Fitting a helical minibinder to a phBC6A51-type homeodomain protein

A helical surface that mixes greasy side chains with charged ones poses a chemical problem: a binder must cover the hydrophobic patches without burying any charge that lacks a partner. Here that surface belongs to a phBC6A51-type homeodomain-containing protein, and the binder is a 68-residue, two-helix miniprotein. All structures and changes in binding come from a computer model's assessment of predicted interfaces, not from measurement.

Target sequence: MPRKTKLNDELIKICSENIKLGLPYSTCAKAIGITYETWANWTKYGKEGKEPYSRFYIAIQEAEAELMRECLNAVKMSMKLGDVKSAMFLLERRFGSDGYGRQSQVDVKAETKNLNVNVNATQDENEKIRREILSKLTPR

Starting binder: HYSEEEVDELFDDLMKAFKLLGKFFYDRMKKQYKELGEDEEEFEKSFKEMMKNMFEILKEDFIEIVSQ

Modelled complex:
Amino acid sequence: MPRKTKLNDELIKICSENIKLGLPYSTCAKAIGITYETWANWTKYGKEGKEPYSRFYIAIQEAEAELMRECLNAVKMSMKLGDVKSAMFLLERRFGSDGYGRQSQVDVKAETKNLNVNVNATQDENEKIRREILSKLTPR
Amino acid sequence: HYSEEEVDELFDDLMKAFKLLGKFFYDRMKKQYKELGEDEEEFEKSFKEMMKNMFEILKEDFIEIVSQ
Repeated sequence: MPRKTKLNDELIKICSENIKLGLPYSTCAKAIGITYETWANWTKYGKEGKEPYSRFYIAIQEAEAELMRECLNAVKMSMKLGDVKSAMFLLERRFGSDGYGRQSQVDVKAETKNLNVNVNATQDENEKIRREILSKLTPR
Repeated sequence: HYSEEEVDELFDDLMKAFKLLGKFFYDRMKKQYKELGEDEEEFEKSFKEMMKNMFEILKEDFIEIVSQ
């Protein structure tokens, strides 16, 4: 437990804004002058309902949800423009390189194997989806 | 508007974009989850369900767009 909390509404606002930009948590911690260990403790205290950390925790969760919504909208807009490659490029630049670096990409490859299993349960399922889509495109 | 070849290319690109999005949020949320001491198996199930729901939304939008 911190002796006297440094956490205040100004820091919460800064963290929310930085989370919405997609910055890694370690970078968010540095931006407000704390260690990542302190960041993790504040999150834990907030989940336990301890004030003022509960407001910190809620603000971070809301910022994450907003970021996720904006990313989904960006992909949807790219589909409407027929330019999903540009969306991939922007997502990779915004989220893939700046927050993780080359070392992070190696570590993420191992975890991406697990993600591929969770997101795409089978290649057969993806092929069925592809066939369904193509069948709806056969107007004469 | 779209030929079968164009639809196939757009779908492949959509899948790549979705995987990048999923990778980003998985890594990000997993780090937070570990610091909270939550059940890892429950996280994996909840994340998988979240990603499946997001993909269904994108899939429906994709079909609508390419079926015009």

Each trial mutates the reference, the best design so far, and is compared with it. Mutations are always in the binder, and residues of the target are identified as such.

1. What does E38R do in the loop between the helices? It makes a poorer predicted binder. E38 forms a salt bridge with target K47, whereas the arginine variant cannot be placed on the target with confidence. Repulsion between positive charges is a plausible but unconfirmed cause. The starting design remains the reference.

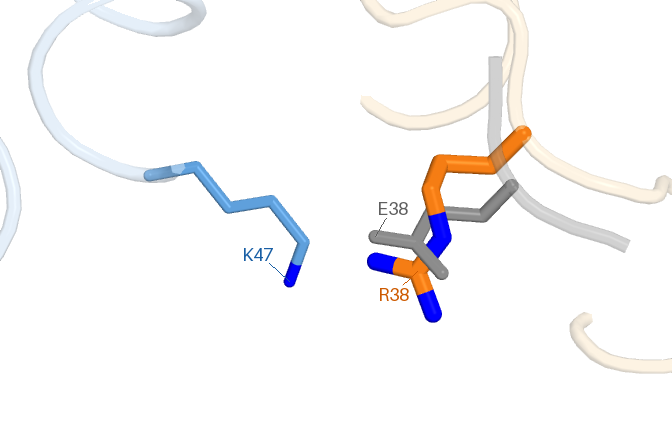
E38R near target K47, with the old side chain in gray, the new one in orange and target residues in blue. Here and below, any dashes link polar atoms that lie close in one sampled model; a bond that most other predictions lack is treated as absent in the text.

2. How does M29Q fare in the first helix? Predicted affinity is higher. M29 has no consistent contact, and Q29 only grazes target E64 and M68. Binder F25 gains contact with target E64, while binder M54 loses target M68. These small shifts do not clearly explain the gain. Q29 enters the reference.

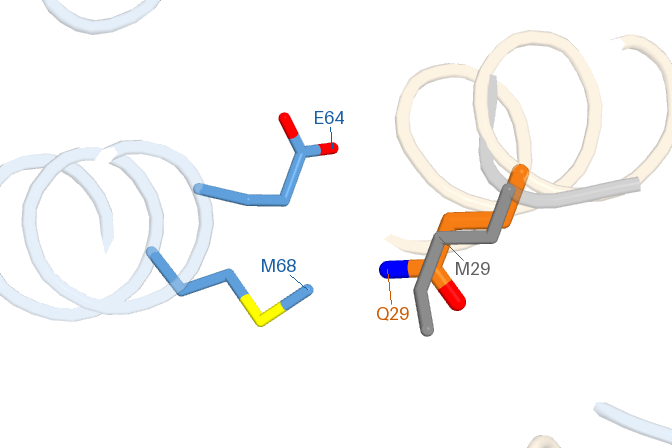
M29Q with target E64 and M68.

3. What follows from shortening a leucine with L21V? The mutation is predicted to impair binding. L21 rests against target C71 and L91; valine keeps both and adds target L72, which binder L58 loses. Valine's shorter, branched side chain may fill the space less well and suit the helix less, though the contacts alone do not show this. L21 stays.

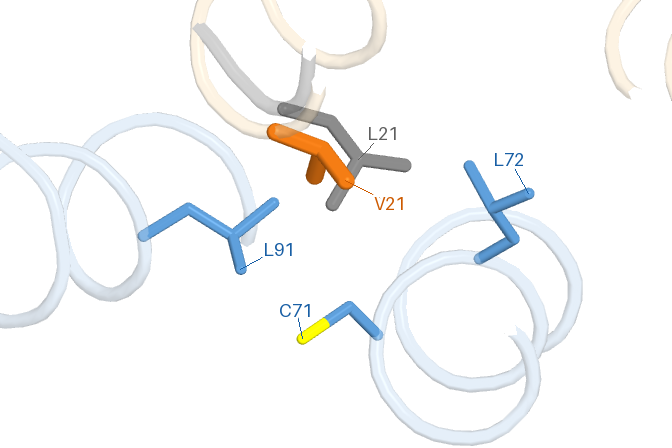
L21V among target C71, L72 and L91.

4. Does I57E, which puts a charge on the second helix, help or hurt? The variant is a better predicted binder. Isoleucine makes no lasting contact, but glutamate forms salt bridges with target R69 and K76. The gain probably comes from giving these basic residues an acidic partner. E57 is carried forward.

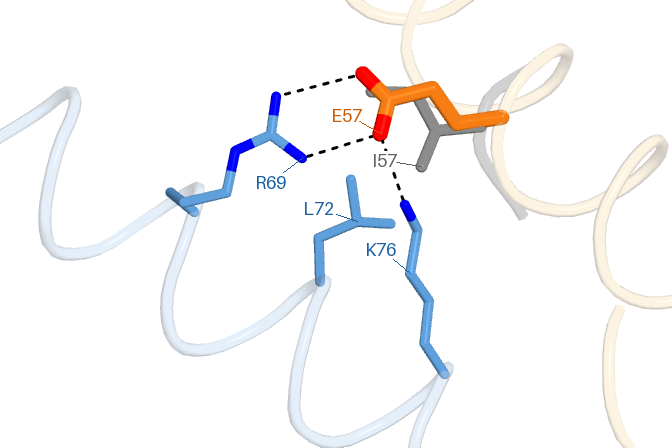
I57E with target R69, L72 and K76.

5. What happens when D27S, E40L, M51E and F55R arrive together? Predicted affinity is lower. S27 gains contact with target E111, position 40 stays clear of the target, and position 51 still just brushes target V119. R55 retains phenylalanine's contact with target I129 and adds a hydrogen bond to target N126. Charges beside hydrophobic residues may cost more than that bond returns, but no mutation is isolated. The set is dropped.

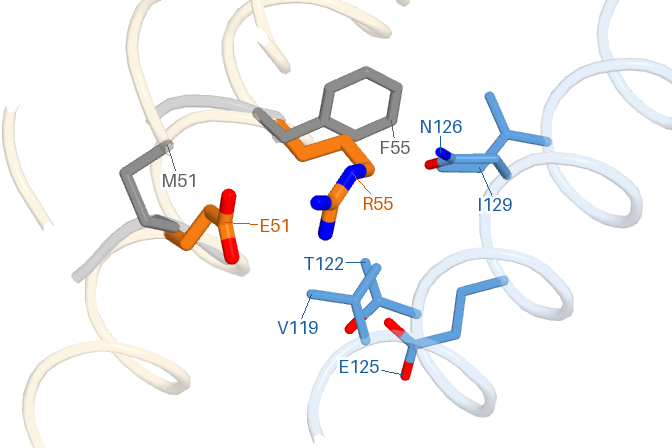
F55R and M51E near target V119, N126 and I129.

6. How does the binder respond to E44G, F55I, E57L and F62M? It becomes a far poorer predicted binder. L57 gives up the salt bridges to target R69 and K76 for a faint touch on target L72. I55 meets target I129 more loosely than phenylalanine, G44 loses a light contact with target N118, and M62 keeps target M79 and I133. The lost charge pairing fits trial 4, though glycine may also weaken the helix. None is kept.

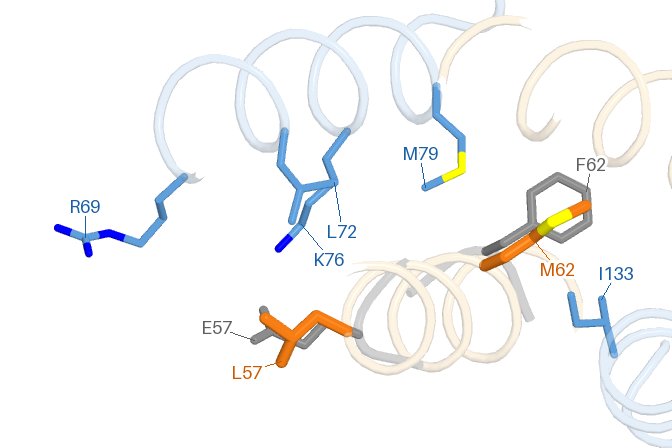
F62M and E57L with target R69, L72, K76, M79 and I133.

7. What comes of D27P, K31Q, E35D and M54L? Together they are predicted to improve binding. Q31 settles against target Y36, which lysine only skims. D35 keeps glutamate's contact with that tyrosine, adds a hydrogen bond to it and also meets target A40. P27 lightly touches target V108, and L54 covers target M68 and L72 as methionine does. A closer fit around the tyrosine is a plausible reason, but credit belongs to the group, and all four join the reference.

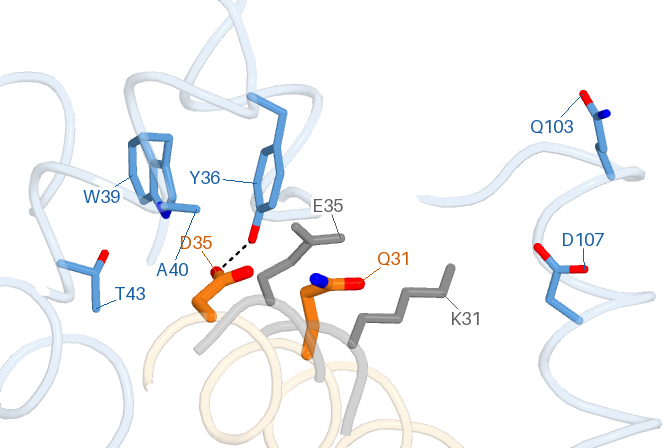
E35D and K31Q near target Y36, W39, A40 and T43.

8. Where do L14F, R28M, E44V and E56K lead? Predicted affinity is far lower. R28 hydrogen-bonds to the backbone of target I19, G22 and L23 and forms a salt bridge with target E64. Methionine lies against target Y25 and E64 but can make none of those bonds. V44 loses the hydrogen bond to target N118, F14 keeps target M79, and K56 removes a like-charge approach to target E125. Losing the arginine is the likeliest cause, although it is not tested alone. The reference stands.

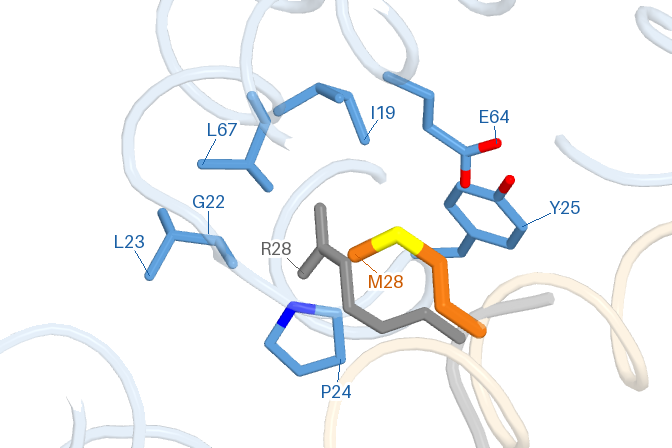
R28M with target I19, G22, L23, Y25 and E64.

9. What is the effect of A17Y with L21E? The pair is predicted to impair binding severely, and the model finds no reliable placement for the variant. In the reference, A17 sits against target V75, and L21 against target C71. A bulky ring may crowd the first spot and a carboxylate may be buried unpaired at the second; either could explain the result. Both are discarded.

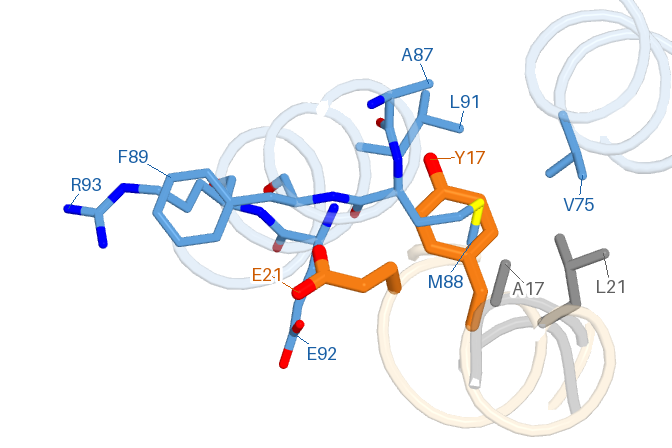
A17Y and L21E laid onto the reference's pose, near target V75, M88, L91 and E92.

10. How much does removing a ring with F24A matter? Predicted affinity is about the same. F24 touches target G22, L67 and F95, while alanine retains only the last. Binder F25 now also reaches target F95, which may compensate. A large side chain at the interface is not necessarily an essential one. With no gain, F24 stays.

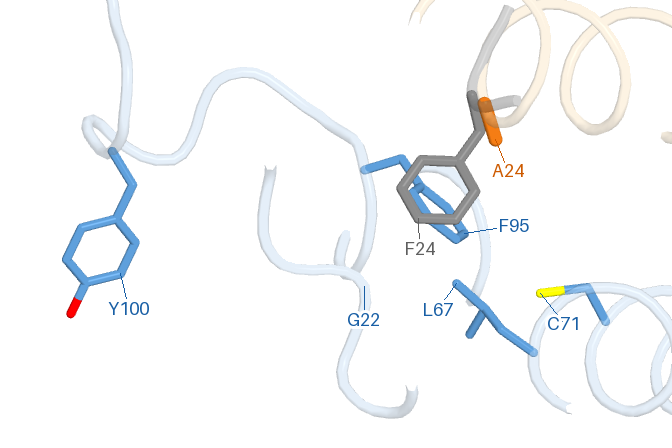
F24A with target G22, L67 and F95.

11. What does neutralizing a charge with E44Q change? Predicted binding is essentially unchanged. Glutamate and glutamine both hydrogen-bond to target N118, which suggests that this neutral partner does not need a charge opposite it. The reference keeps E44.

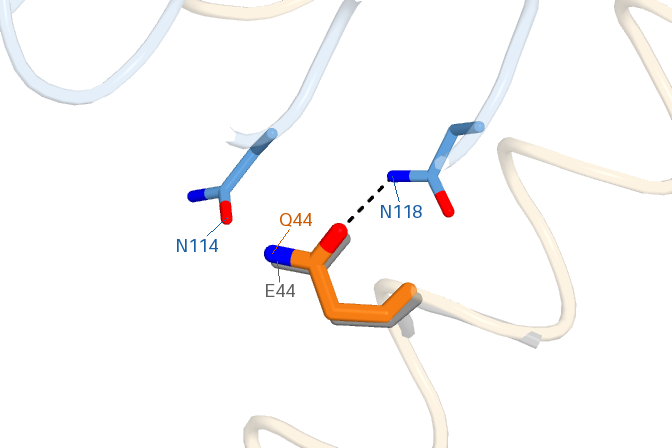
E44Q near target N114 and N118.

12. How does the combination of Q32F and L36A fare? It gives a better predicted binder. Q32 touches and hydrogen-bonds to target Y25. Phenylalanine gives up that bond but nestles among target Y25, T43, Y57, I60 and Q61. Meanwhile, position 36 withdraws from target T43 and Y57 and keeps only target K47. The ring appears to fill a pocket that the smaller alanine leaves open, though neither mutation is tested alone. Both are carried forward.

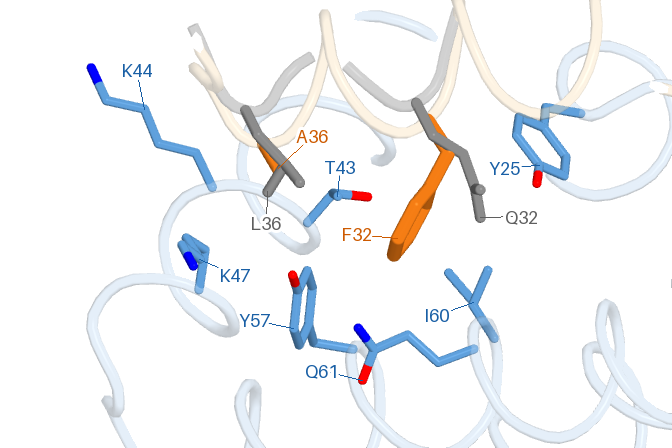
Q32F and L36A with target Y25, T43, K47, Y57, I60 and Q61.

13. What does the smaller, more polar side chain of L14T do? Predicted affinity hardly moves. Threonine touches target M79 as leucine does, and binder L58 also gains contact with that methionine, perhaps making up for the lost bulk. L14 is retained.

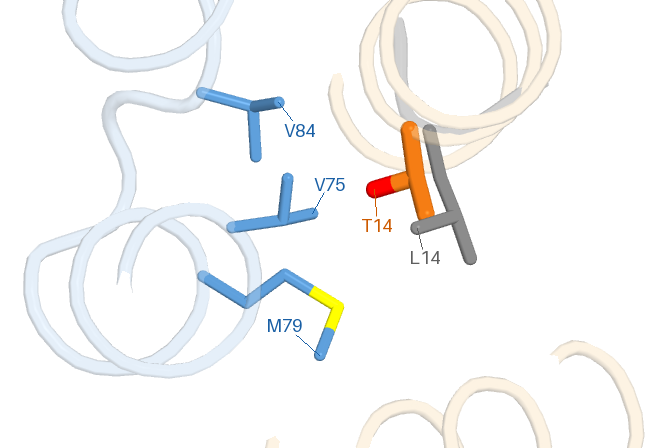
L14T with target V75, M79 and V84.

14. What results from K19N, D35E, K48Q and E57I? This variant is a poorer predicted binder. I57 loses the salt bridges to target R69 and K76. E35 preserves aspartate's contacts with target Y36, A40 and T43, although binder Q31 slips off the tyrosine. N19 trades a faint contact with target L115 for faint ones with target N116 and N120, and Q48 draws closer to target N118. Since position 57 reverses trial 4, it is the leading suspect. The set is rejected.

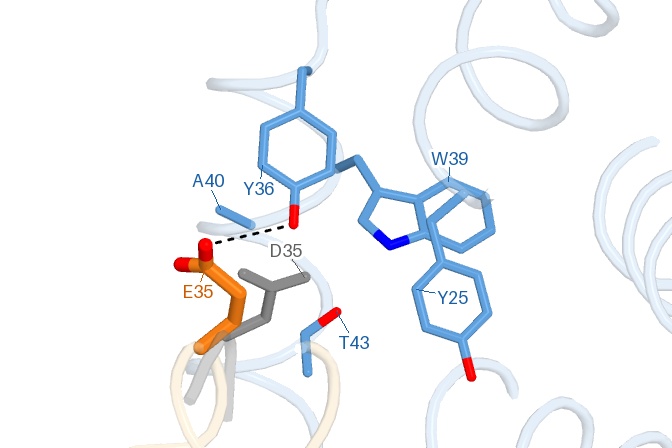
D35E near target Y36, A40 and T43.

15. Do K30R and I65V shift the balance? The variant is predicted to bind about as well as the reference. Neither lysine nor arginine at position 30 engages the target consistently, and valine lies against target M79 and K80 just as isoleucine does. These conservative swaps are not adopted.

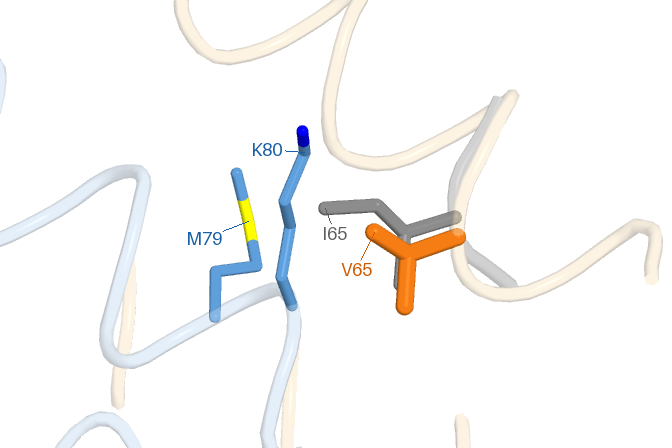
I65V with target M79 and K80.

16. What do L20F, F32A, F62I and I65A do together? They are predicted to impair binding. A32 keeps only target Y25 from the pocket that phenylalanine fills. I62 holds target I133 but loses target M79, and A65 lets go of target M79 and K80. F20 stays on target E92 while exchanging target M88 for L91. Reduced hydrophobic coverage probably explains the decline, but the blame cannot be divided. The reference is unchanged.

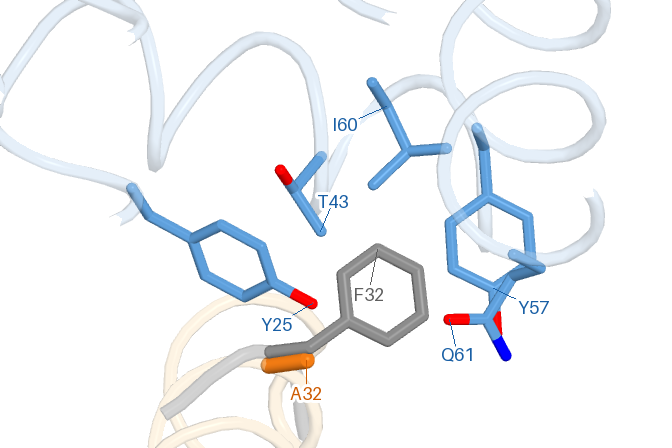
F32A with target Y25, T43, Y57, I60 and Q61.

17. How does the flexible side chain of I65M compare? Predicted affinity is much the same. Methionine keeps target M79 and loses target K80. Together with the valine result, this suggests that the position accepts several hydrophobic shapes. I65 stays.

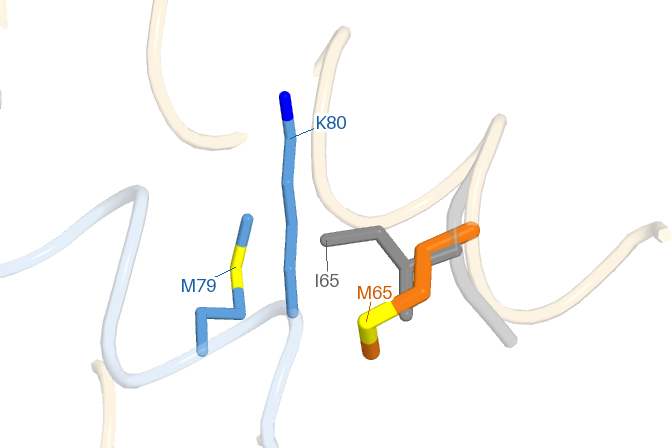
I65M with target M79 and K80.

18. What happens with D35E, A36L, L54M and I65Q? The result is a far poorer predicted binder. L36 returns to target T43 and Y57, where it may compete with binder F32. E35 keeps its hydrogen bond to target Y36 but loses target T43, and position 54 shifts from target M68 to L72. Q65 loses target K80 while hydrogen-bonding to the backbone of target M79. Crowding is one possible cause, but the contacts do not account for so large a drop. None is adopted.

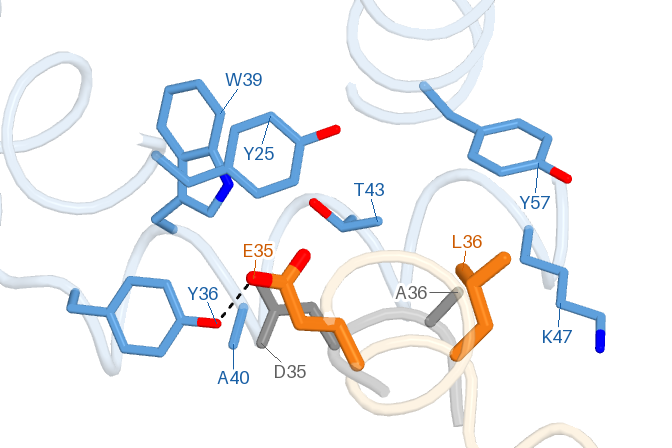
D35E and A36L near target Y36, A40, T43, K47 and Y57.

19. What does the extra carbon of V7I bring? Predicted binding stays level. Both side chains lie against target L134 and L137, so valine seems already large enough. V7 remains.

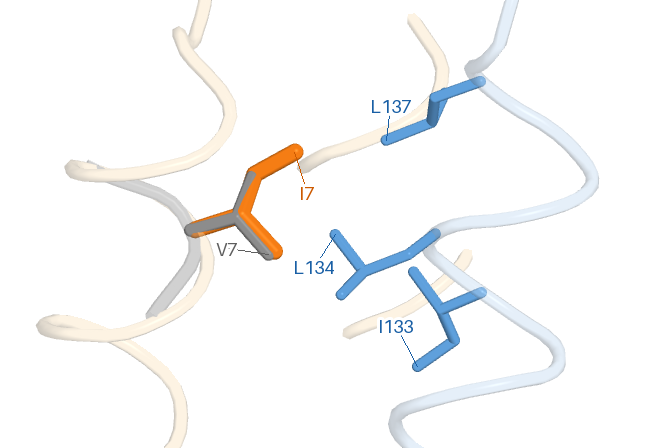
V7I with target I133, L134 and L137.

The best design overall is the one from trial 12, carrying D27P, M29Q, K31Q, Q32F, E35D, L36A, M54L and I57E. It is a far better predicted binder than the start, and its interface is modelled with confidence.

Final binder: HYSEEEVDELFDDLMKAFKLLGKFFYPRQKQFYKDAGEDEEEFEKSFKEMMKNLFEELKEDFIEIVSQ

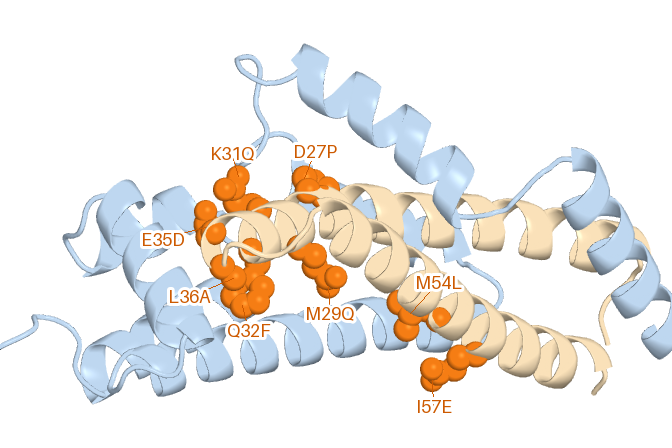
The final complex, with the target in pale blue, the binder in pale orange and the side chains that differ from the start as orange spheres.

The predictions favor a long hydrophobic face on this target. Binder L21 and F25 cover the region around target C71, L54 and L58 meet target M68, L72 and V75, and V7, F11, F55 and F62 line the target helix running through I129 to L137. They also favor an aromatic ring at binder position 32, in the pocket by target Y25 and Y57, with a small residue at 36.

Around that face, the favored designs match the target's polar groups. An acid at binder position 57 pairs with target R69 and K76, and another at 38 pairs with target K47. Binder R28 engages target E64 and the backbone near target G22, while binder Q31 and D35 hydrogen-bond to target Y36. Binder positions 7, 14, 24, 44 and 65 each tolerate at least one substitution.

The clearest things to avoid, according to the predictions, are arginine at binder position 38, valine at 21 and a hydrophobic residue at 57. Evidence from grouped mutations also argues against replacing R28, shrinking F32, restoring leucine at 36 beside it, or combining bulk at 17 with charge at 21.